User: The target is phosphoenolpyruvate--glycerone phosphotransferase, or one domain of it: MMEILIVSHSEAIAKGVKALLEQMAQDVVVKVTGGIDGEIGTSIDDIMQMFDSVEGEALCFYDIGSSKMNIEMALEMNDYSNIHIAHYPIVEGAFLASVESKIGKDYKGILESLSNNFEEK

The starting design is a 73-residue minibinder: QKVKFEDLSPEQRATVDKFKEALKKFDAEFGLSAEFFERMENVLATIDGSEDLQRIAELFKEFLSEQRERYKQ

In silico complex, binder last:
């Protein structure tokens, strides 16, 4: 089952997205990180800790460019070939991905659905 | 055929209510848009799952449509 990862510049946004996704897809693993010591930003160390915890494959969503850059940096620092960046809306896209993970779609099936529903950002 | 809230099991009704509460809370705290609700409606229309999942998804779509119309006022 695909895990869903959320990286946001705001801890509150990240937690809010997780709470929303869990309502429809309770058995899908959703992991989130955001904020630095209660302030706006992202921590590469927190991102890597989250990536290290993934069992199997995951789709990683982000809110803004600085979050994306930190994900890309984390991917360059370690071998996370099982972590796939999703360039789609953080809430709507992650919701679609969580439901489709629950249905049993793999990485390629979920990306196809995302590309059919949204413009790549 | 329209699915009614009263036709759901207690577990399915809880799922619908929790989704509505979570989304309203998210909207109140962070702000959403008519475009967000429209995209979510489209997502739910593409779900091909169990009969139970489709019934829940239909009620989610009704709620999302109501929120989308509220934003267009």
């Amino acid at each position: 089952m695909m895990e869903i990862l959320i990286v946001s510049h705001s801890e509150a946004i990240a937690k809010g997205v997780k709470a929303l996704l869990e309502q429809m897809a309770q058995d899908v693993v959703v992991k989130v990180t955001g904020g630095i010591d209660g302030e706006i930003g992202t921590s590469i160390d927190d991102i890597m800790q989250m990536f290290d915890s993934v069992e199997g494959e995951a789709l990683c969503f982000y809110d803004i460019g600085s979050s994306k850059m930190n994900i890309e940096m984390a991917l360059e620092m370690n071998d996370y070939s099982n972590i796939h960046i999703a360039h789609y809306p953080i809430v709507e896209g992650a919701f679609l991905a969580s439901v489709e993970s629950k249905i049993g779609k793999d990485y390629k099936g979920i990306l196809e659905s995302l590309s059919n529903n949204f413009e790549e950002k | 055929q329209k699915v009614k809230f009263e036709d759901l099991s207690p577990e399915q009704r809880a799922t619908v209510d929790k989704f509505k509460e979570a989304l309203k809370k998210f909207d109140a705290e962070f702000g959403l848009s008519a475009e967000f609700f429209e995209r979510m409606e489209n997502v739910l229309a593409t779900i091909d799952g169990s009969e139970d999942l489709q019934r829940i998804a239909e009620l989610f779509k009704e709620f999302l449509s109501e929120q989308r119309e509220r934003y267009k006022q």

Where does it sit?

Reply: On a mostly helical surface, where hydrophobic target residues such as L20, M24, V91 and F95 lie beside polar Q23 and acidic E92. All three binder helices touch it. The structures and every shift in binding described here come from computation, not measurement.

User: The first mutant has F26L in binder helix 1 and T46S in helix 2. F26 rests on target G16, V17 and V91, while T46 grazes target L96 and N117. How do you rate the pair?

Reply: Beneficial, the prediction says, so this becomes the running best. L26 keeps target G16 and V17 and trades V91 for L20, while S46 remains marginal. Neighbouring contacts shift too, suggesting that leucine lets helix 1 settle differently, but the two changes cannot be separated.

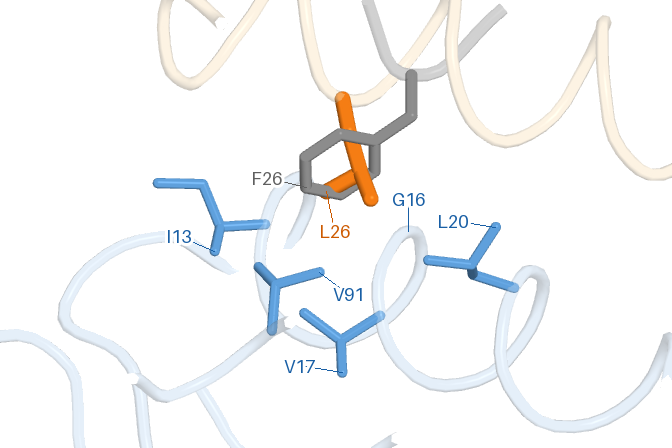
F26L beside target I13, G16, V17, L20 and V91, with the old side chain gray, the new one orange and target residues blue. Throughout, dashed lines are the polar contacts of just the one model drawn; the text goes by what most predictions agree on, which may be fewer bonds.

User: In helix 2, binder R39 forms a salt bridge with target E92 and leans on F118, and binder S46 skims target L96 and N117. What do R39I and S46T do to complex formation?

Reply: It is predicted to be disfavoured, so both are dropped. I39 touches target E92 and F118, and T46 stays peripheral. Losing the charge pair is the likeliest cost.

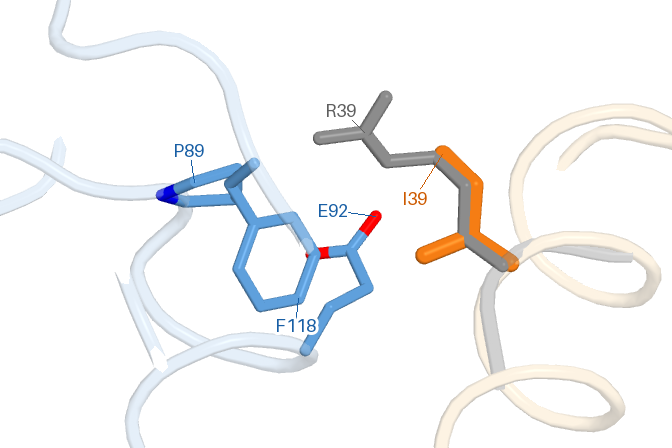
R39I with target P89, E92 and F118.

User: Binder M40 in helix 2 contacts target E92 and F95, and I56 in helix 3 meets target M24. Does a mutant with M40Y and I56F bind more tightly than the running best?

Reply: No; predicted binding is far weaker, and neither is kept. There is no reliable pose from which to read new contacts. One or both aromatic rings may be too bulky.

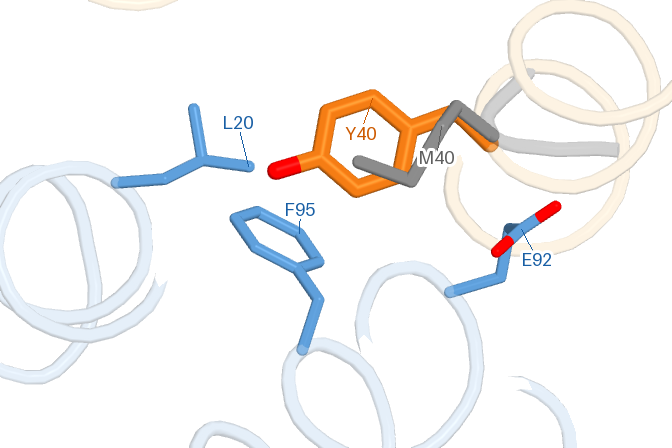
M40Y laid onto the earlier design's pose, near target L20, E92 and F95.

User: Binder loop residue D48 brushes target I103, and F60 in helix 3 lies against target Q23 and M24. Rate D48I with F60S.

Reply: Most likely neutral in the model, so the running best stands. I48 hardly reaches target I103 and S60 only grazes target M24, which binder F19 now contacts. The ring at position 60 seems dispensable, unless the changes offset each other.

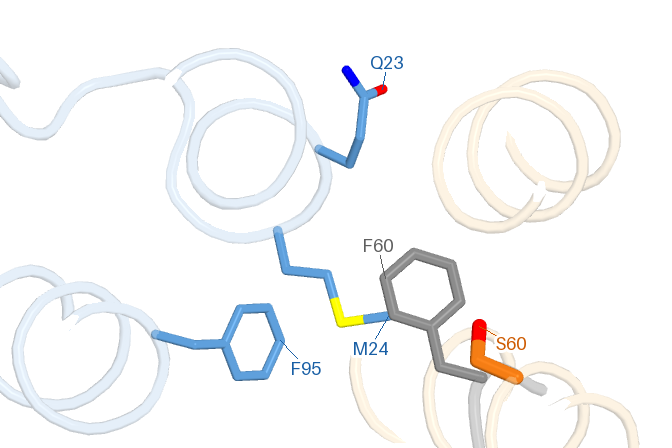
F60S with target Q23, M24 and F95.

User: R39Q alone replaces the arginine that pairs with target E92 and touches F118. Predict its effect on the complex.

Reply: Formation is predicted to be disfavoured, and arginine stays. Q39 retains target F118 but loses the salt bridge, suggesting that a neutral polar group cannot stand in for the positive charge.

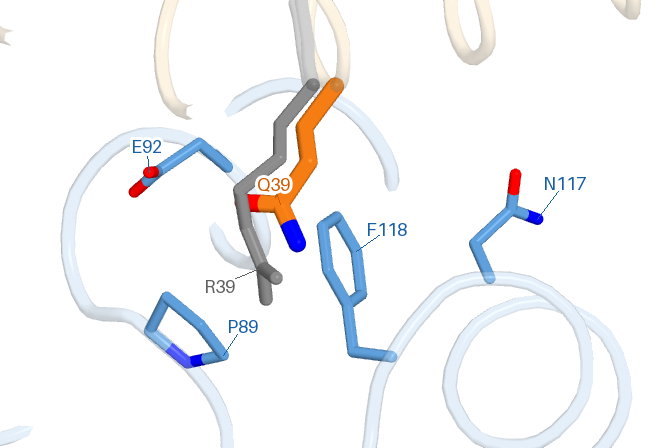
R39Q with target P89, E92, N117 and F118.

User: Binder V43 in helix 2 nestles among target F95, L96 and F118. Does V43H tighten binding?

Reply: No; binding is computed to be much weaker, so valine remains. The mutant cannot be placed with confidence. Histidine is probably too large and polar for this hydrophobic cluster.

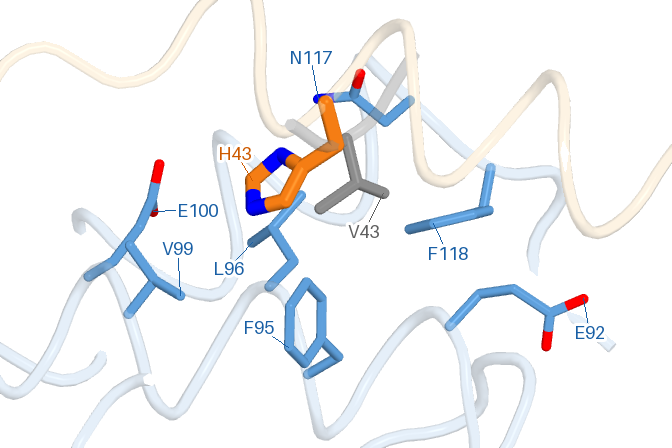
V43H amid target residues including F95, L96, V99 and F118.

User: Binder L26 touches target G16, V17 and L20, while Q67 in helix 3 has no lasting target contact. How do L26F and Q67E rate?

Reply: Harmful, by prediction, and both are set aside. F26 adds target V91, but nearby contacts with target A19 and I90 disappear. Together with the first mutant, this points to leucine fitting better, though the added charge at position 67 could contribute.

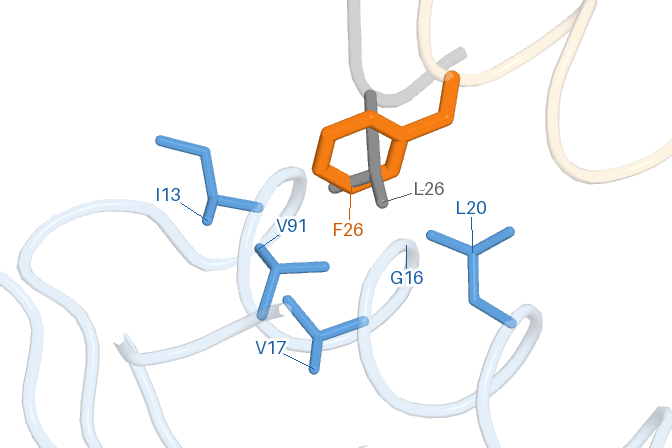
L26F with target I13, G16, V17, L20 and V91.

User: Binder L23 in helix 1 sits on target L20, and V43 on target F95, L96 and F118. How do L23D and V43I affect complex formation?

Reply: It is predicted to be strongly disfavoured, with no dependable pose, so neither carries forward. Burying aspartate against leucine is probably costly, and isoleucine may crowd valine's niche. Either could be responsible.

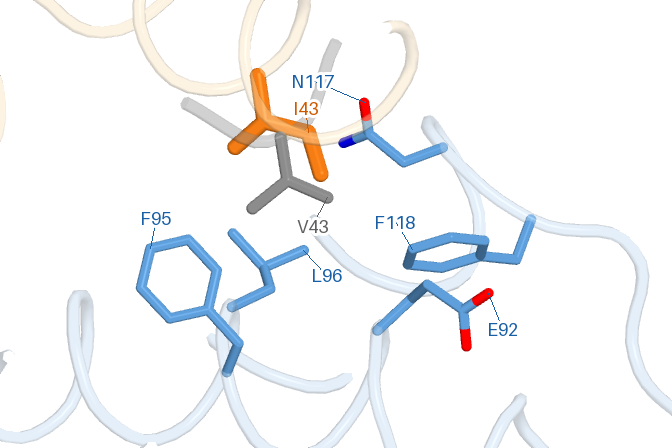
V43I with target E92, F95, L96, N117 and F118.

User: Binder A22 in helix 1 touches target A19 and L20. Does the A22N mutant bind more tightly?

Reply: Yes, it is predicted to, and it becomes the running best. N22 keeps both contacts and hydrogen-bonds to the target's A19 backbone and to Q23. Binder F19 gains a backbone hydrogen bond to target Q23 but loses target F95. Reaching farther than alanine, here with an amide, plausibly helps.

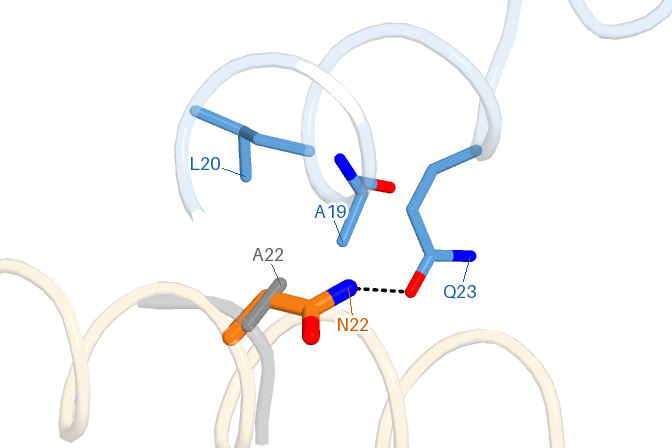
A22N with target A19, L20 and Q23.

User: Binder F36 in helix 2 rests on target V91 and E92, and V43 still meets target F95, L96 and F118. Rate F36Y with V43I.

Reply: Very harmful, by prediction, so both are discarded. No trustworthy pose emerges. Both mutants containing V43I fare badly, which hints that even one extra carbon is too much there. But V43I never appears alone, and tyrosine's hydroxyl could also be hard to accommodate.

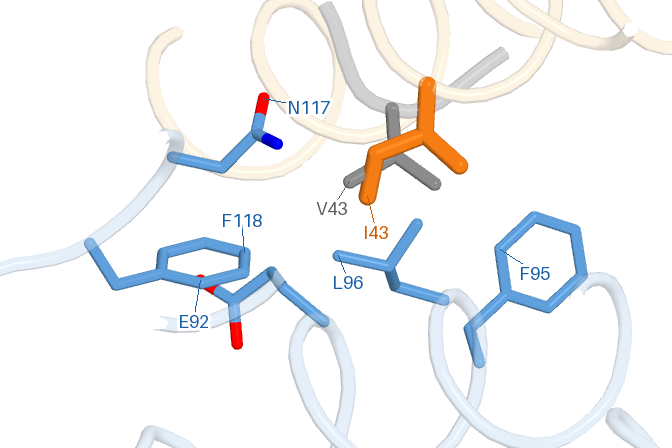
V43I near target E92, F95, L96, N117 and F118.

User: N22L replaces the asparagine that hydrogen-bonds to target A19 and Q23, and F30M replaces a helix 1 ring touching target I13, I90 and V91. What happens to complex formation?

Reply: It is predicted to be favoured, so both are adopted. L22 lies against target A19, L20 and Q23 without the hydrogen bonds, and M30 keeps target I13 and V91. Binder F19 gives up its hydrogen bond and regains target F95. Hydrophobic contact may compensate for the lost polar bonds, or flexible methionine may fit better, but neither change can be credited alone.

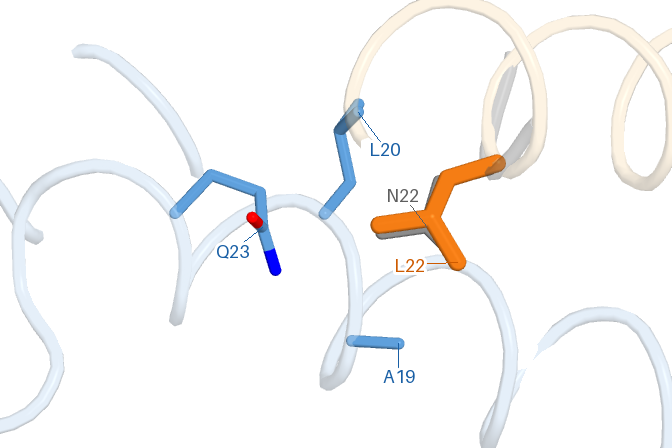
N22L with target A19, L20 and Q23.

User: Binder R39 still lies against target E92 and F118, with its salt bridge intact. Does R39L bind more tightly than the running best?

Reply: No; modelled binding is weaker, and arginine is retained. L39 touches the same two target residues but cannot form the salt bridge. Isoleucine, glutamine and leucine all lack the charge and all appear in poorer mutants, so the pairing with target E92 probably matters.

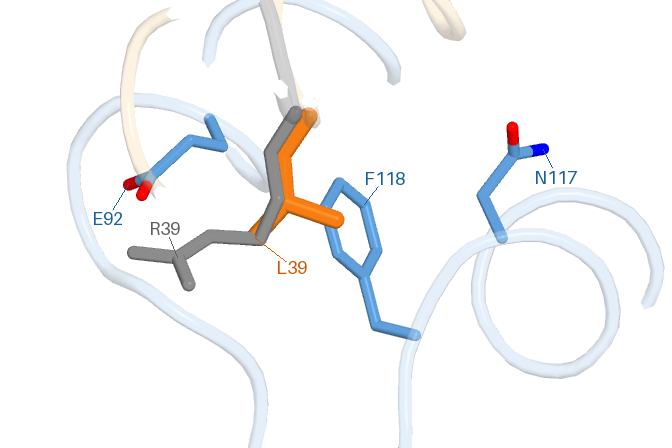
R39L with target E92, N117 and F118.

User: Binder F60 in helix 3 contacts target Q23 and M24. How does F60L rate on its own?

Reply: Beneficial, according to the prediction, and it joins the running best. L60 keeps only target M24. Binder T15 now reaches target Q23 and binder F19 reaches target M24, although binder I47 loses that methionine. A smaller hydrophobic side chain may let helix 1 settle closer, which fits the earlier tolerance of serine here.

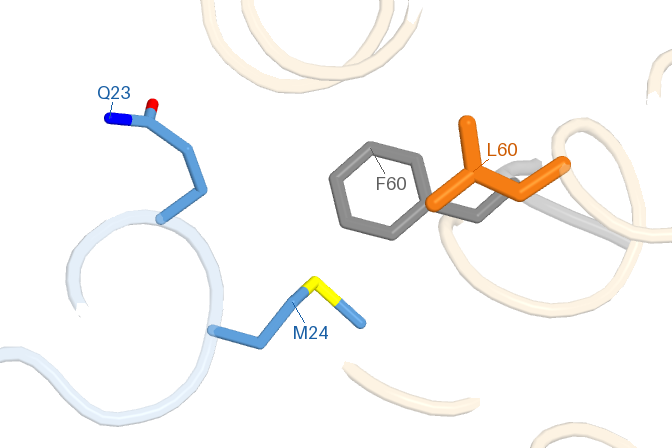
F60L with target Q23 and M24.

User: Binder D48 in the loop only skims target I103, and E62 in helix 3 makes no consistent contact with the target. Predict the effect of D48P and E62V on the complex.

Reply: Its formation is expected to be disfavoured, so neither stays. P48 sits more firmly on target I103, while V62 still has no lasting contact and binder F19 loses target M24. The contacts do not clearly explain the result. Proline might strain the loop, or valine might destabilise the helix.

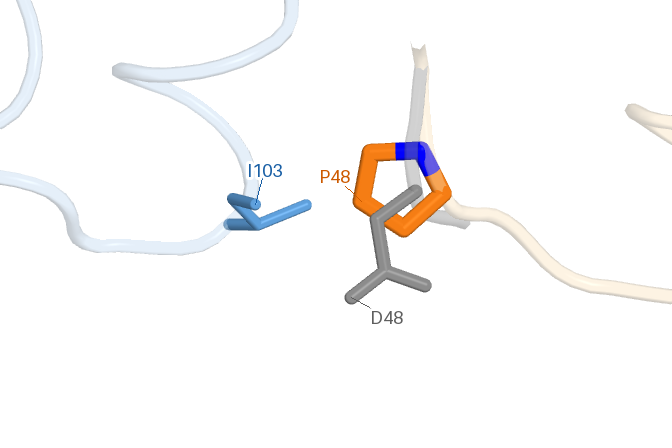
D48P with target I103.

User: F36S and R39Y both fall in helix 2, where F36 covers target V91 and E92, and R39 pairs with target E92 and touches F118. Is binding tighter?

Reply: No; it is predicted to be far weaker, and the running best is unchanged. S36 hydrogen-bonds to target E92 but loses V91. Y39 touches target E92 and F118 without a salt bridge, and binder V43 slips off target F118. One hydrogen bond apparently cannot replace both a large hydrophobic contact and a charge pair, though each change's share is unknown.

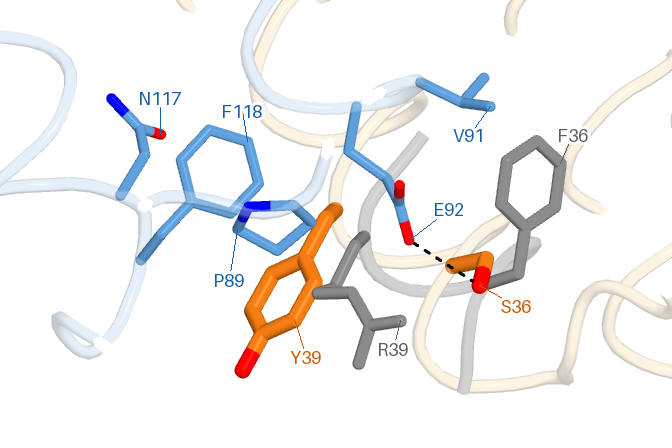
R39Y and F36S with target P89, V91, E92, N117 and F118.

User: Binder L22 rests on target A19, L20 and Q23, while loop residue G49 has no regular contact with the target. Rate L22N with G49F.

Reply: Beneficial in the model, so both are carried forward. F49 reaches target M24 and V99. N22 keeps target A19 and L20 and restores the hydrogen bond to the A19 backbone, but no longer touches Q23. The new ring plausibly helps by covering more hydrophobic surface, although its effect is not isolated from the asparagine's.

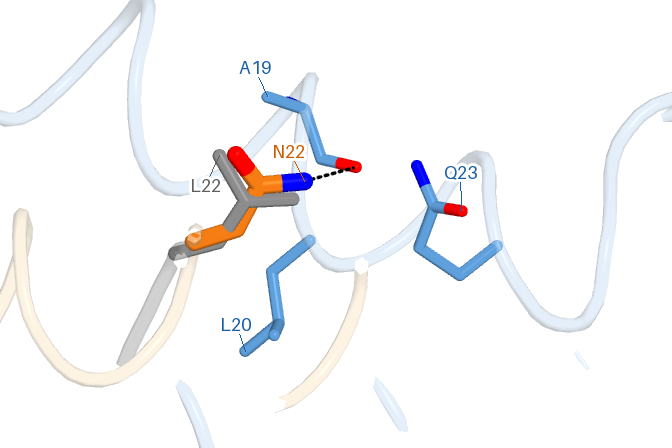
L22N with target A19, L20 and Q23.

User: Binder F19 in helix 1 lies against target L20, Q23 and F95. What does F19N do to complex formation?

Reply: It is predicted to be heavily disfavoured, so phenylalanine stays. The mutant's placement is too uncertain to give new contacts. The ring spans target L20 and F95, and a small polar amide probably cannot fill that hydrophobic space.

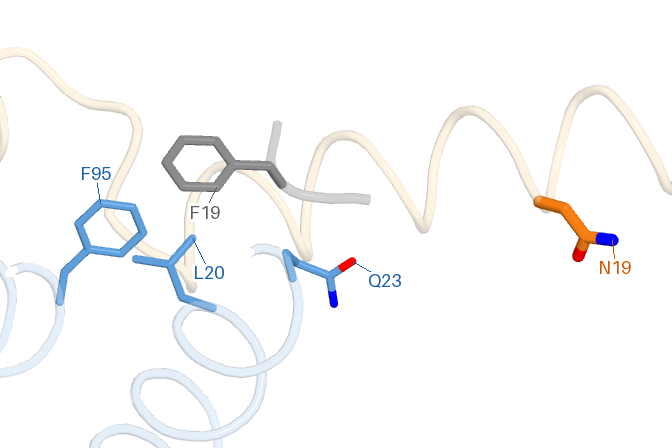
F19N laid onto the earlier design's pose, near target L20, Q23 and F95.

User: Which design is best overall?

Reply: The one carrying A22N, F26L, F30M, T46S, G49F and F60L relative to the start. It is predicted to bind far better than the starting design, and its interface is modelled with confidence.

Its sequence is: QKVKFEDLSPEQRATVDKFKENLKKLDAEMGLSAEFFERMENVLASIDFSEDLQRIAELLKEFLSEQRERYKQ

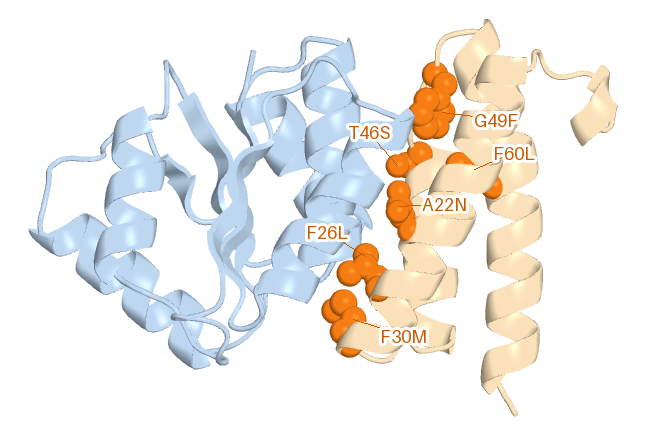
The whole final complex, with the target pale blue, the binder pale orange and side chains that differ from the start as orange spheres.

User: What does this target want from a binder?

Reply: The predictions favour a closely fitted hydrophobic core. Binder F19 and L23 cover target L20, while binder F36, M40 and V43 cover the stretch around target V91, F95 and L96. Beside that core, they favour arginine at binder position 39, paired with target E92.

Around it, the better designs have leucine or methionine in place of phenylalanine at binder positions 26, 30 and 60, though only F60L is tested alone. Position 22 accepts either a hydrogen-bonding asparagine or a leucine against target A19 and L20. The best design also has a ring at position 49 over target M24 and V99, and a serine at 46 that hydrogen-bonds to target N117.

The predictions argue most directly against removing the charge at binder position 39, putting a small polar residue at 19, or placing histidine at 43. On the less certain evidence of paired changes, they also discourage aspartate at 23, serine or tyrosine at 36, isoleucine at 43, and aromatic rings at 40 and 56.